Student: The site on this Bacillus WYL domain-containing protein mixes exposed leucines and tyrosines with arginines and bare backbone groups. How can an antibody Fv cover the greasy parts while satisfying the polar ones?

The target sequence: MNTFQLQFQRLLEKDQAAEIIYLASNGELSHRVIHVKEVTPYYIRAYCNLRKTTRTFSLQNILSVFPKQAKRISPHHVAAW

The starting Fv: VH: DVQLVESGGGLVQPGGSRKLSCAASGFIFRFYPMHWVRQAPEMGLEWVAYIFRDGSQIYYGDTVKGRFTISRDNPKNTLFLQMTSLRSEDTAMYYCARFTIAFDPDEEPRTYWGQGTSVTVSS VL: NIMLTQSPSSLAVSAGERVTMSCKSTQSLLDKILKIYLLAWYQQKPGQSPKLLIYWASKRQSGVPDRFTGSGSGTDFTLTINSVQPEDLAVYYCHQYLDLMTFGGGTKLEIK

In silico complex, binder last:
Amino acid sequence: MNTFQLQFQRLLEKDQAAEIIYLASNGELSHRVIHVKEVTPYYIRAYCNLRKTTRTFSLQNILSVFPKQAKRISPHHVAAW
Amino acid sequence: DVQLVESGGGLVQPGGSRKLSCAASGFIFRFYPMHWVRQAPEMGLEWVAYIFRDGSQIYYGDTVKGRFTISRDNPKNTLFLQMTSLRSEDTAMYYCARFTIAFDPDEEPRTYWGQGTSVTVSS
Amino acid sequence: NIMLTQSPSSLAVSAGERVTMSCKSTQSLLDKILKIYLLAWYQQKPGQSPKLLIYWASKRQSGVPDRFTGSGSGTDFTLTINSVQPEDLAVYYCHQYLDLMTFGGGTKLEIK
């Protein structure tokens, strides 16, 4: 299992955005802010702030993941977490 | 320019061992998963092994499991295949390859292959 | 493991003829989320490394002539060459990447 797969699954469950460094198929690097929508063993689907649409990112082409602003959980909330 | 150059092939006796190398240049090697694929004389392609960019994920084809070990030295831009318990069926041209798989409609997959190095297993 | 069976193993045709070749998998190659088939076709000319022709079962790689058409769904896939040219002499392989990687046995195309 790709290490980032678990990390993205946790970000999805927390409804937490992430910053990624993404290697496009042409070899160009880009910094993206994304909101994860789906996670599979091979790719994620995420809303991409740069492209303003949902894109598919190959997990193998994601070089780093930085969670953006952790969602704060109040002790008064019933939801898990 | 992406270049993949295999070396280390040659003649080896059954039961012997051989370590293949693949020197990579023209791209940032440590960013990419790498593969070995082989082709026996007048036969089809057979995927042999995969290694993730940091070495954390490794997979083998069924015919080589337990006998072959893939590894990489990222500072030296080199991919390896350690072969042991060699059989006549392992006689093949061995290619290292970089496959970029595309899942997004706006991306196109890219494949790069070396020229291959020949391994002959014969008594 | 997902196995791929190609047929025929070889064929010979005259230039300008239409050819079809088959690739059958032991299980569906559909990615259920993306709704695409994770099957590719490669061309290997004599003395050369394989080159990607078709991915996602039907999408041509840039620079591939439109005489090459990939089709099929589920477990059954076809590569068609509408008007074979002398330079199309090659072995053609199908390749799945849904679960690990496997290649078909190849279809050898010869030009009479």

Tutor: We can compare mutations with the baseline, the best design so far. All structures and binding outcomes here are computed, not measured. H: and L: mark the heavy and light chains, each numbered sequentially rather than by an antibody scheme, and unprefixed residues are the target's.

Student: H:T100, in CDR-H3, rests against S25. Can I order H:T100→Q without worrying about losing binding?

Tutor: Yes, predicted binding improves, so this becomes the baseline. Glutamine keeps the S25 contact and adds a hydrogen bond to the backbone of A24, although H:D106 stops leaning on R55. The longer side chain probably reaches a polar group that threonine cannot.

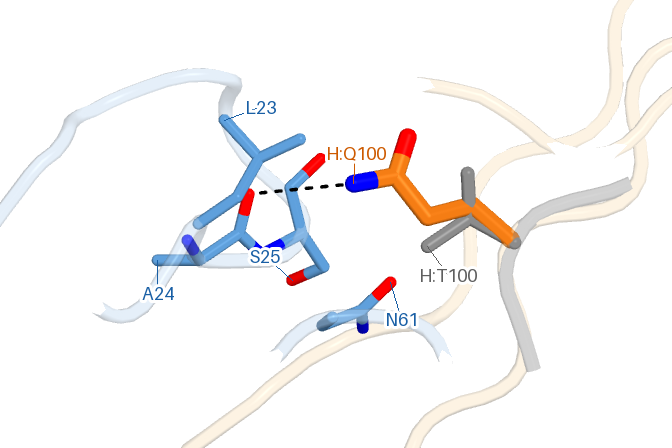
H:T100→Q beside L23, A24, S25 and N61, with the old side chain gray, the new one orange and target residues blue. Only one of the repeated predictions is pictured each time, with dashes for its possible hydrogen bonds; the discussion ignores those that don't recur across predictions.

Student: H:Y50, in CDR-H2, now only grazes Q60. True or false: H:Y50→A would outperform the baseline.

Tutor: False, it is predicted to underperform. Alanine makes no lasting contact with the target. Tyrosine hydrogen-bonds to Q60 in the starting design, so its reach may matter, or its ring may brace neighbouring loops.

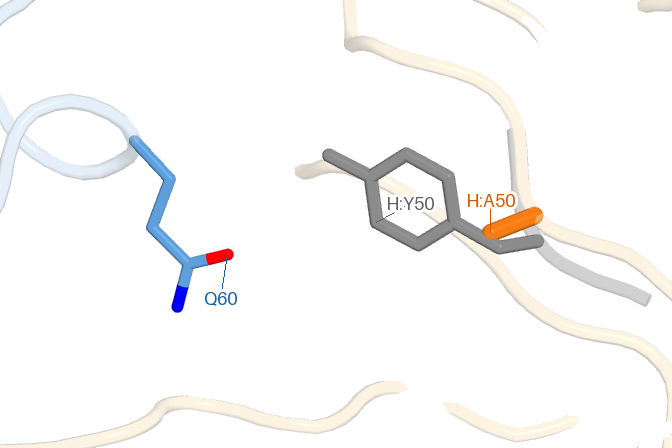
H:Y50→A near Q60.

Student: L:L34, in CDR-L1, lies against Y43, R45 and T56. Could you check whether L:L34→K gives the target a stronger partner?

Tutor: No, a far weaker one in the prediction, with no reliable placement of the antibody. A plausible cause is that lysine brings positive charge next to R45 while giving up leucine's branched, nonpolar surface.

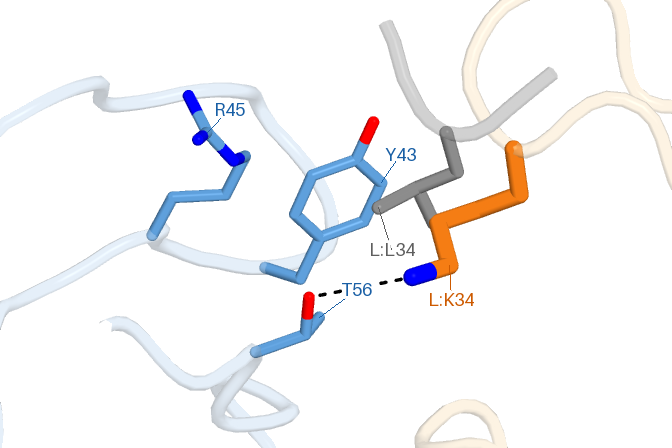
L:L34→K with Y43, R45 and T56.

Student: H:F52, in CDR-H2, touches Q60, and H:Q100 contacts A24 and S25. Determine whether H:F52→Y with H:Q100→W retains, exceeds or falls short of the baseline's binding.

Tutor: It exceeds it in the prediction, and both mutations carry forward. H:Y52 still touches Q60. Tryptophan covers A24, S25 and N61, hydrogen-bonding to N61 and the L23 backbone. Elsewhere, H:R53 gains a bond to the L63 backbone and H:E107 loses one to the S25 backbone. A broad ring with a polar NH seems well suited here, but this round cannot divide the credit.

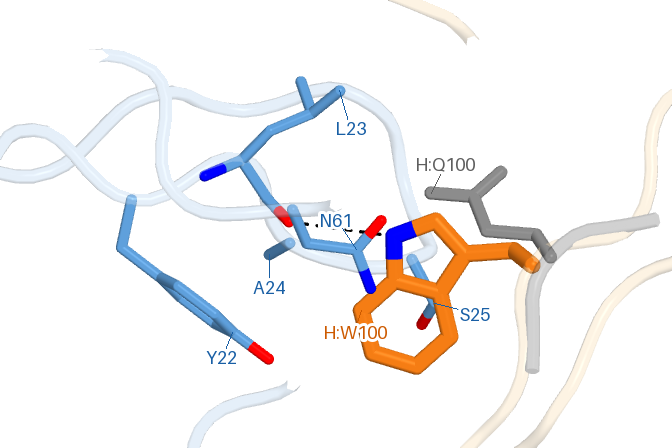
H:Q100→W among Y22, L23, A24, S25 and N61.

Student: H:F103, in CDR-H3, nestles against Y42, Y43, T56 and S58. Would H:F103→M strengthen the grip?

Tutor: No, the modelled grip weakens sharply. Methionine keeps Y43 and T56 but loses Y42 and S58. A flexible chain probably cannot fill this space as a flat ring does.

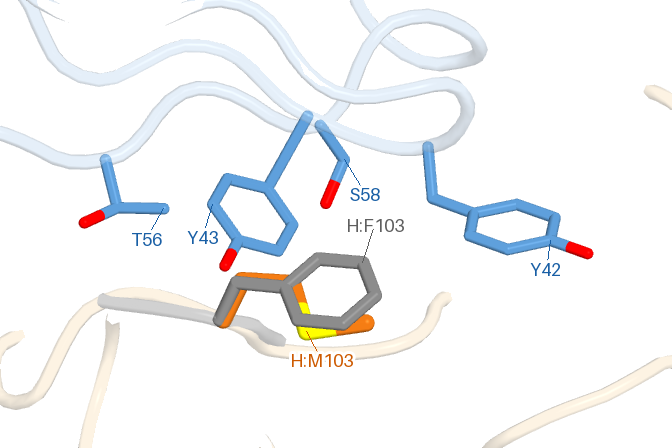
H:F103→M with Y42, Y43, T56 and S58.

Student: H:W100 spans A24, S25 and N61 and bonds to N61 and the L23 backbone. Can I order H:W100→H without losing binding?

Tutor: Yes, predicted binding holds about steady, and the baseline keeps tryptophan. Histidine preserves those contacts and adds a bond to the S25 backbone, while the backbone of H:I101 bonds to S58 and N61. Either ring can donate a hydrogen bond, and the extra bonds may offset histidine's smaller surface.

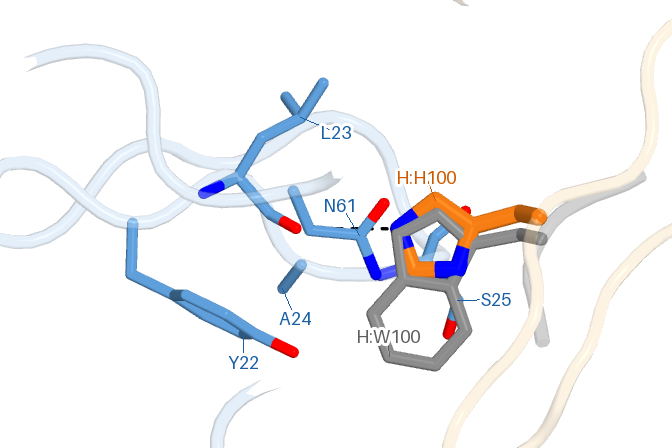
H:W100→H among Y22, L23, A24, S25 and N61.

Student: L:D99, in CDR-L3, hydrogen-bonds to Y42. True or false: L:D99→P would outperform the baseline.

Tutor: True, it is predicted to outperform it, and proline joins the baseline. Proline only brushes Y42, but L:L98 now settles against that ring, while H:F103 loses touch with it. Proline may shape the loop to present the leucine, or shedding a charge may make this patch easier to bury.

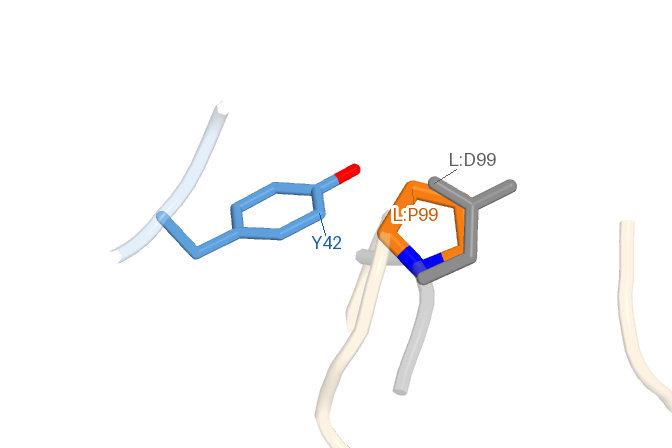
L:D99→P beside Y42.

Student: In this baseline, H:Y50 hydrogen-bonds to Q60 again. Could you check whether H:Y50→S makes a stronger partner?

Tutor: No, the computed partner is much weaker. Serine has no stable target contact. H:Y52 and H:R53 find new hydrogen bonds, but H:W100 loses its bond to L23, H:F103 trades T56 for Y42, and L:L34 leaves R45. Together with alanine, this suggests that a short side chain, even with a hydroxyl, cannot replace tyrosine's reach and bulk.

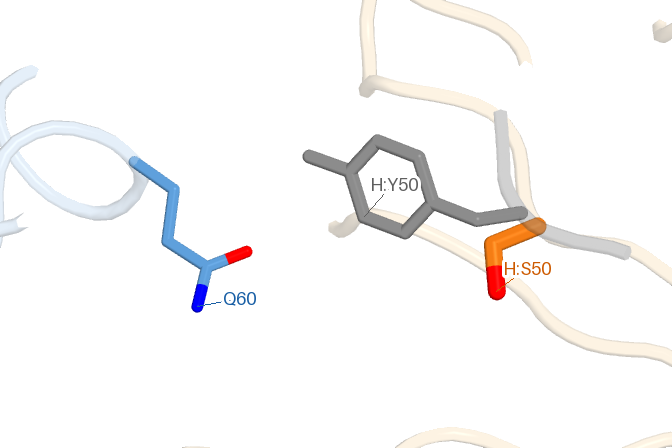
H:Y50→S near Q60.

Student: H:F103 now sits against Y43, T56 and S58. Determine whether H:F103→Y retains, exceeds or falls short of the baseline's binding.

Tutor: It roughly retains the predicted binding, so phenylalanine stays. Tyrosine touches the same residues, and its hydroxyl gains no bond to the target. Given the methionine result, the aromatic ring looks like the useful feature.

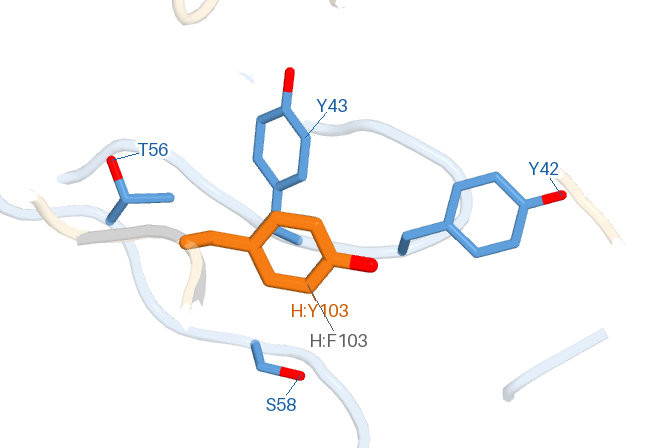
H:F103→Y with Y42, Y43, T56 and S58.

Student: L:L98 leans on Y42, which L:P99 just skims. Would L:L98→R with L:P99→Y strengthen the grip?

Tutor: No, the predicted grip is far weaker. Both new residues make only glancing contact with Y42. H:F103 regains that ring, but H:Y50 loses its bond to Q60. Losing the leucine's fit or the proline's rigidity could be responsible, and the pair cannot tell us which.

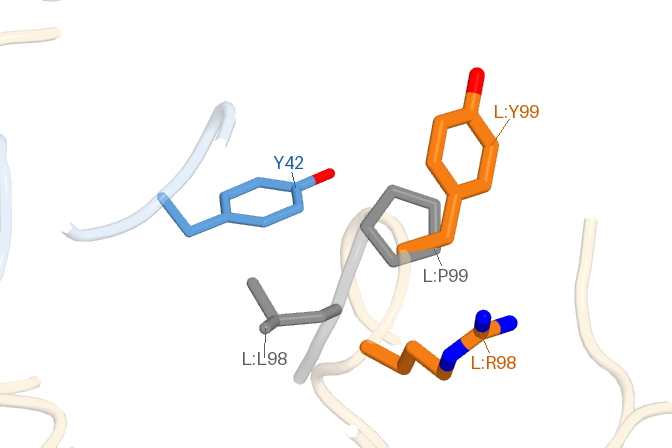
L:L98→R and L:P99→Y beside Y42.

Student: H:D104, in CDR-H3, lies along R55 and T56, forming a salt bridge with R55 and a hydrogen bond to the T56 backbone. Can I order H:D104→E without losing binding?

Tutor: Yes, binding is expected to stay about level, and the baseline keeps aspartate. Glutamate keeps the backbone bond, adds another bond to T56 and moves its salt bridge to R45. H:D106 pairs with R51 and R55, while H:E107 loses Y22. This arginine-rich patch seems to accept either acid, with gains and losses cancelling.

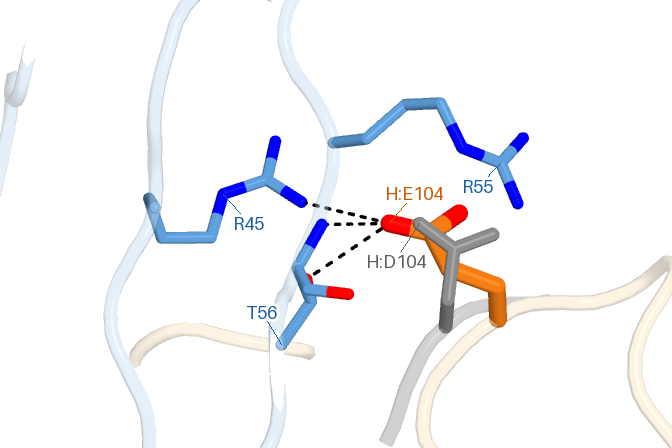
H:D104→E with R45, R55 and T56.

Student: H:E107, in the same loop, touches Y22 and hydrogen-bonds to it. True or false: H:E107→L would outperform the baseline.

Tutor: False, it is predicted to underperform by a wide margin. Leucine finds no steady partner, H:F103 shifts from T56 and S58 to Y42, and H:Y50 loses its Q60 bond. The Y22 contact also disappears in the previous round without net cost, so its loss may not be the whole explanation. Glutamate's charge or its influence on loop shape may count too.

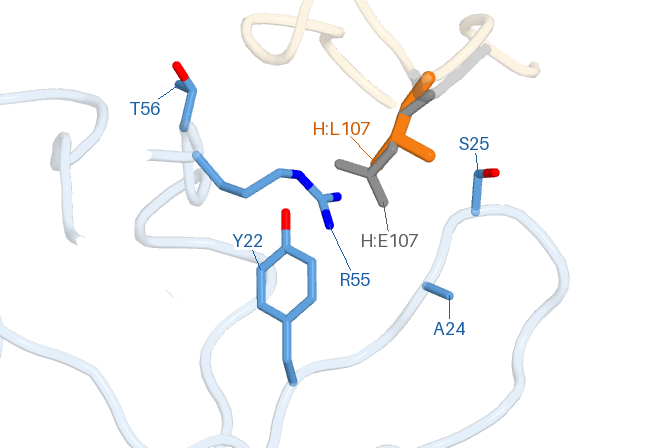
H:E107→L with Y22, A24, S25, R55 and T56.

Student: H:Y32, in CDR-H1, rests on L23, and L:D31, in CDR-L1, touches and hydrogen-bonds to Y43. Could you check whether H:Y32→R with L:D31→L makes a stronger partner?

Tutor: No, a much weaker one is predicted, and the complex has no trustworthy arrangement. Arginine puts charge beside a leucine, while L:L31 cannot accept a hydrogen bond from Y43 through its side chain. Either change could be costly.

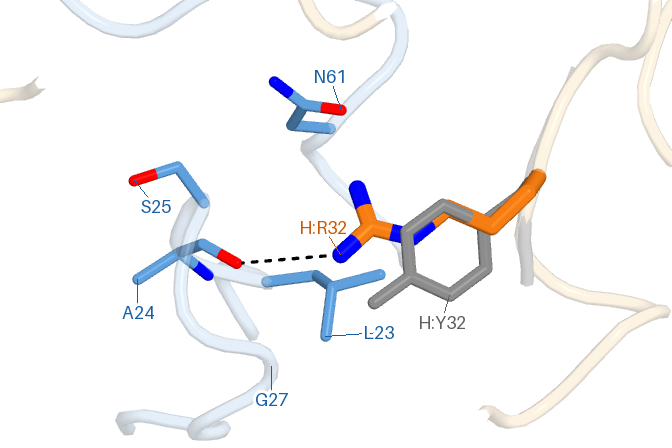
H:Y32→R near L23, A24, S25, G27 and N61.

Student: Back to H:D104, with its salt bridge to R55 and bond to the T56 backbone. Determine whether H:D104→M retains, exceeds or falls short of the baseline's binding.

Tutor: It falls far short in the prediction. Methionine still lies along R55 and T56 but makes neither polar interaction, and H:W100 loses its bond to L23. H:D106 picks up a salt bridge to R55, apparently without compensating. Since glutamate is tolerated, the carboxylate is probably what matters.

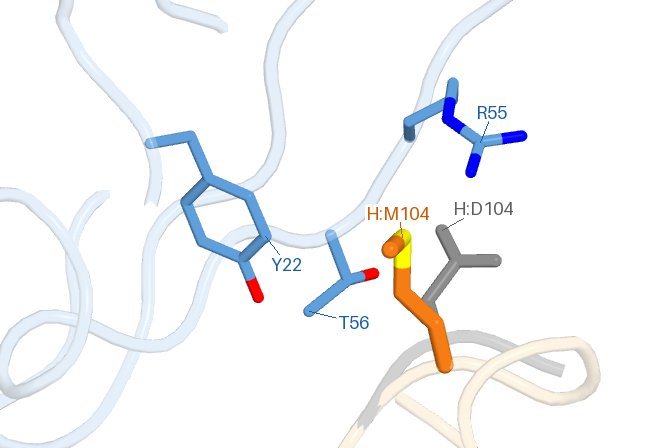
H:D104→M with Y22, R55 and T56.

Student: H:D104 holds R55 and T56, and L:D31 bonds to Y43. Would H:D104→S with L:D31→N strengthen the grip?

Tutor: No, the computed grip drops steeply, and the binding pose becomes uncertain. Both replacements are polar but neutral. That fits a need for negative charge near the target's arginines, though neither mutation is isolated.

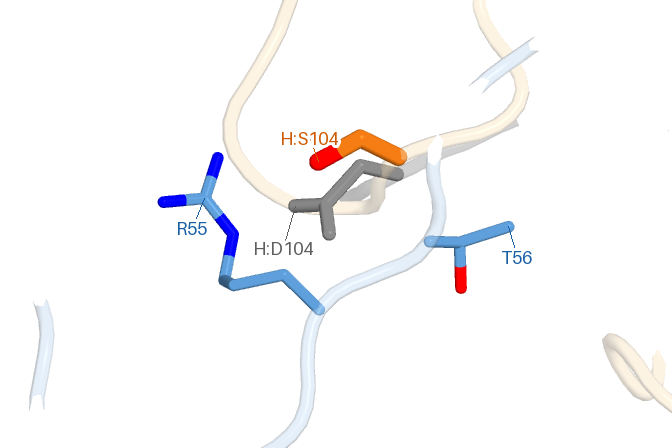
H:D104→S near R55 and T56, with the variant laid onto the earlier design's pose.

Student: H:Y32 contacts L23, and H:Y50 bonds to Q60. Can I order H:Y32→K with H:Y50→S without losing binding?

Tutor: No, predicted binding falls heavily. Lysine keeps L23 and bonds to N61, but serine makes no lasting contact, H:Y52 leaves Q60 and H:W100 loses its L23 bond. H:Y50→S alone already brings a large loss, so we learn only that lysine does not rescue it.

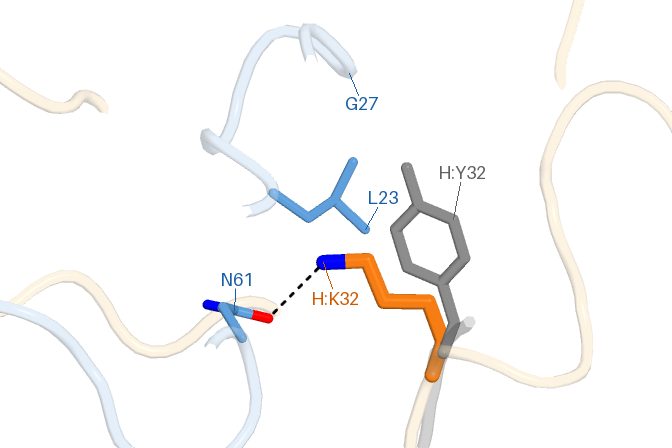
H:Y32→K with L23, G27 and N61.

Student: Which design comes out best overall?

Tutor: The one carrying H:F52→Y, H:T100→W and L:D99→P. It is predicted to bind far better than the start, with a confidently modelled interface.

Its sequence: VH: DVQLVESGGGLVQPGGSRKLSCAASGFIFRFYPMHWVRQAPEMGLEWVAYIYRDGSQIYYGDTVKGRFTISRDNPKNTLFLQMTSLRSEDTAMYYCARFWIAFDPDEEPRTYWGQGTSVTVSS VL: NIMLTQSPSSLAVSAGERVTMSCKSTQSLLDKILKIYLLAWYQQKPGQSPKLLIYWASKRQSGVPDRFTGSGSGTDFTLTINSVQPEDLAVYYCHQYLPLMTFGGGTKLEIK

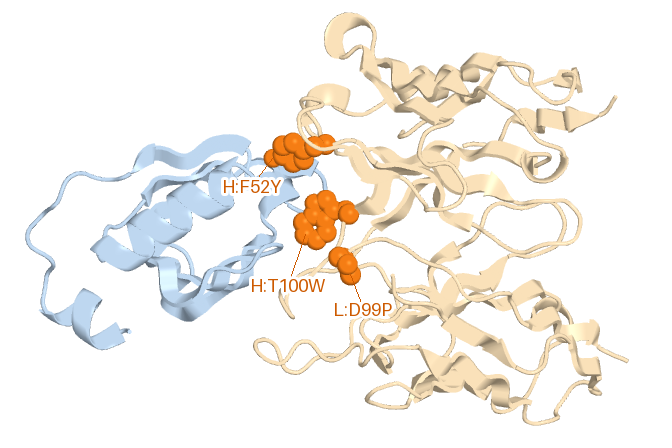
The final complex, with the target pale blue, the binder pale orange and side chains that differ from the start as orange spheres.

Student: So what does this target want from a binder?

Tutor: The predictions favor rings at the centre: tryptophan or histidine at H:100 to hydrogen-bond with the L23 backbone, phenylalanine or tyrosine at H:103 against Y43, T56 and S58, and tyrosine at H:50 reaching Q60. They favor an acid at H:104 facing the arginines, glutamate at H:107 near Y22, leucine at L:34, and proline at L:99 with L:L98 against Y42.

H:F31 covers L23, L29 and L63, and H:R53 bonds to the backbone of I62 and L63, but neither is varied. H:Y32, L:D31 and L:L98 change only in pairs, and H:Y52 arrives in one, so their individual worth remains open.

The predictions argue against shrinking H:50, replacing the H:103 ring with a flexible chain, swapping the acids at H:104 or H:107 for nonpolar residues, and putting lysine at L:34 beside R45.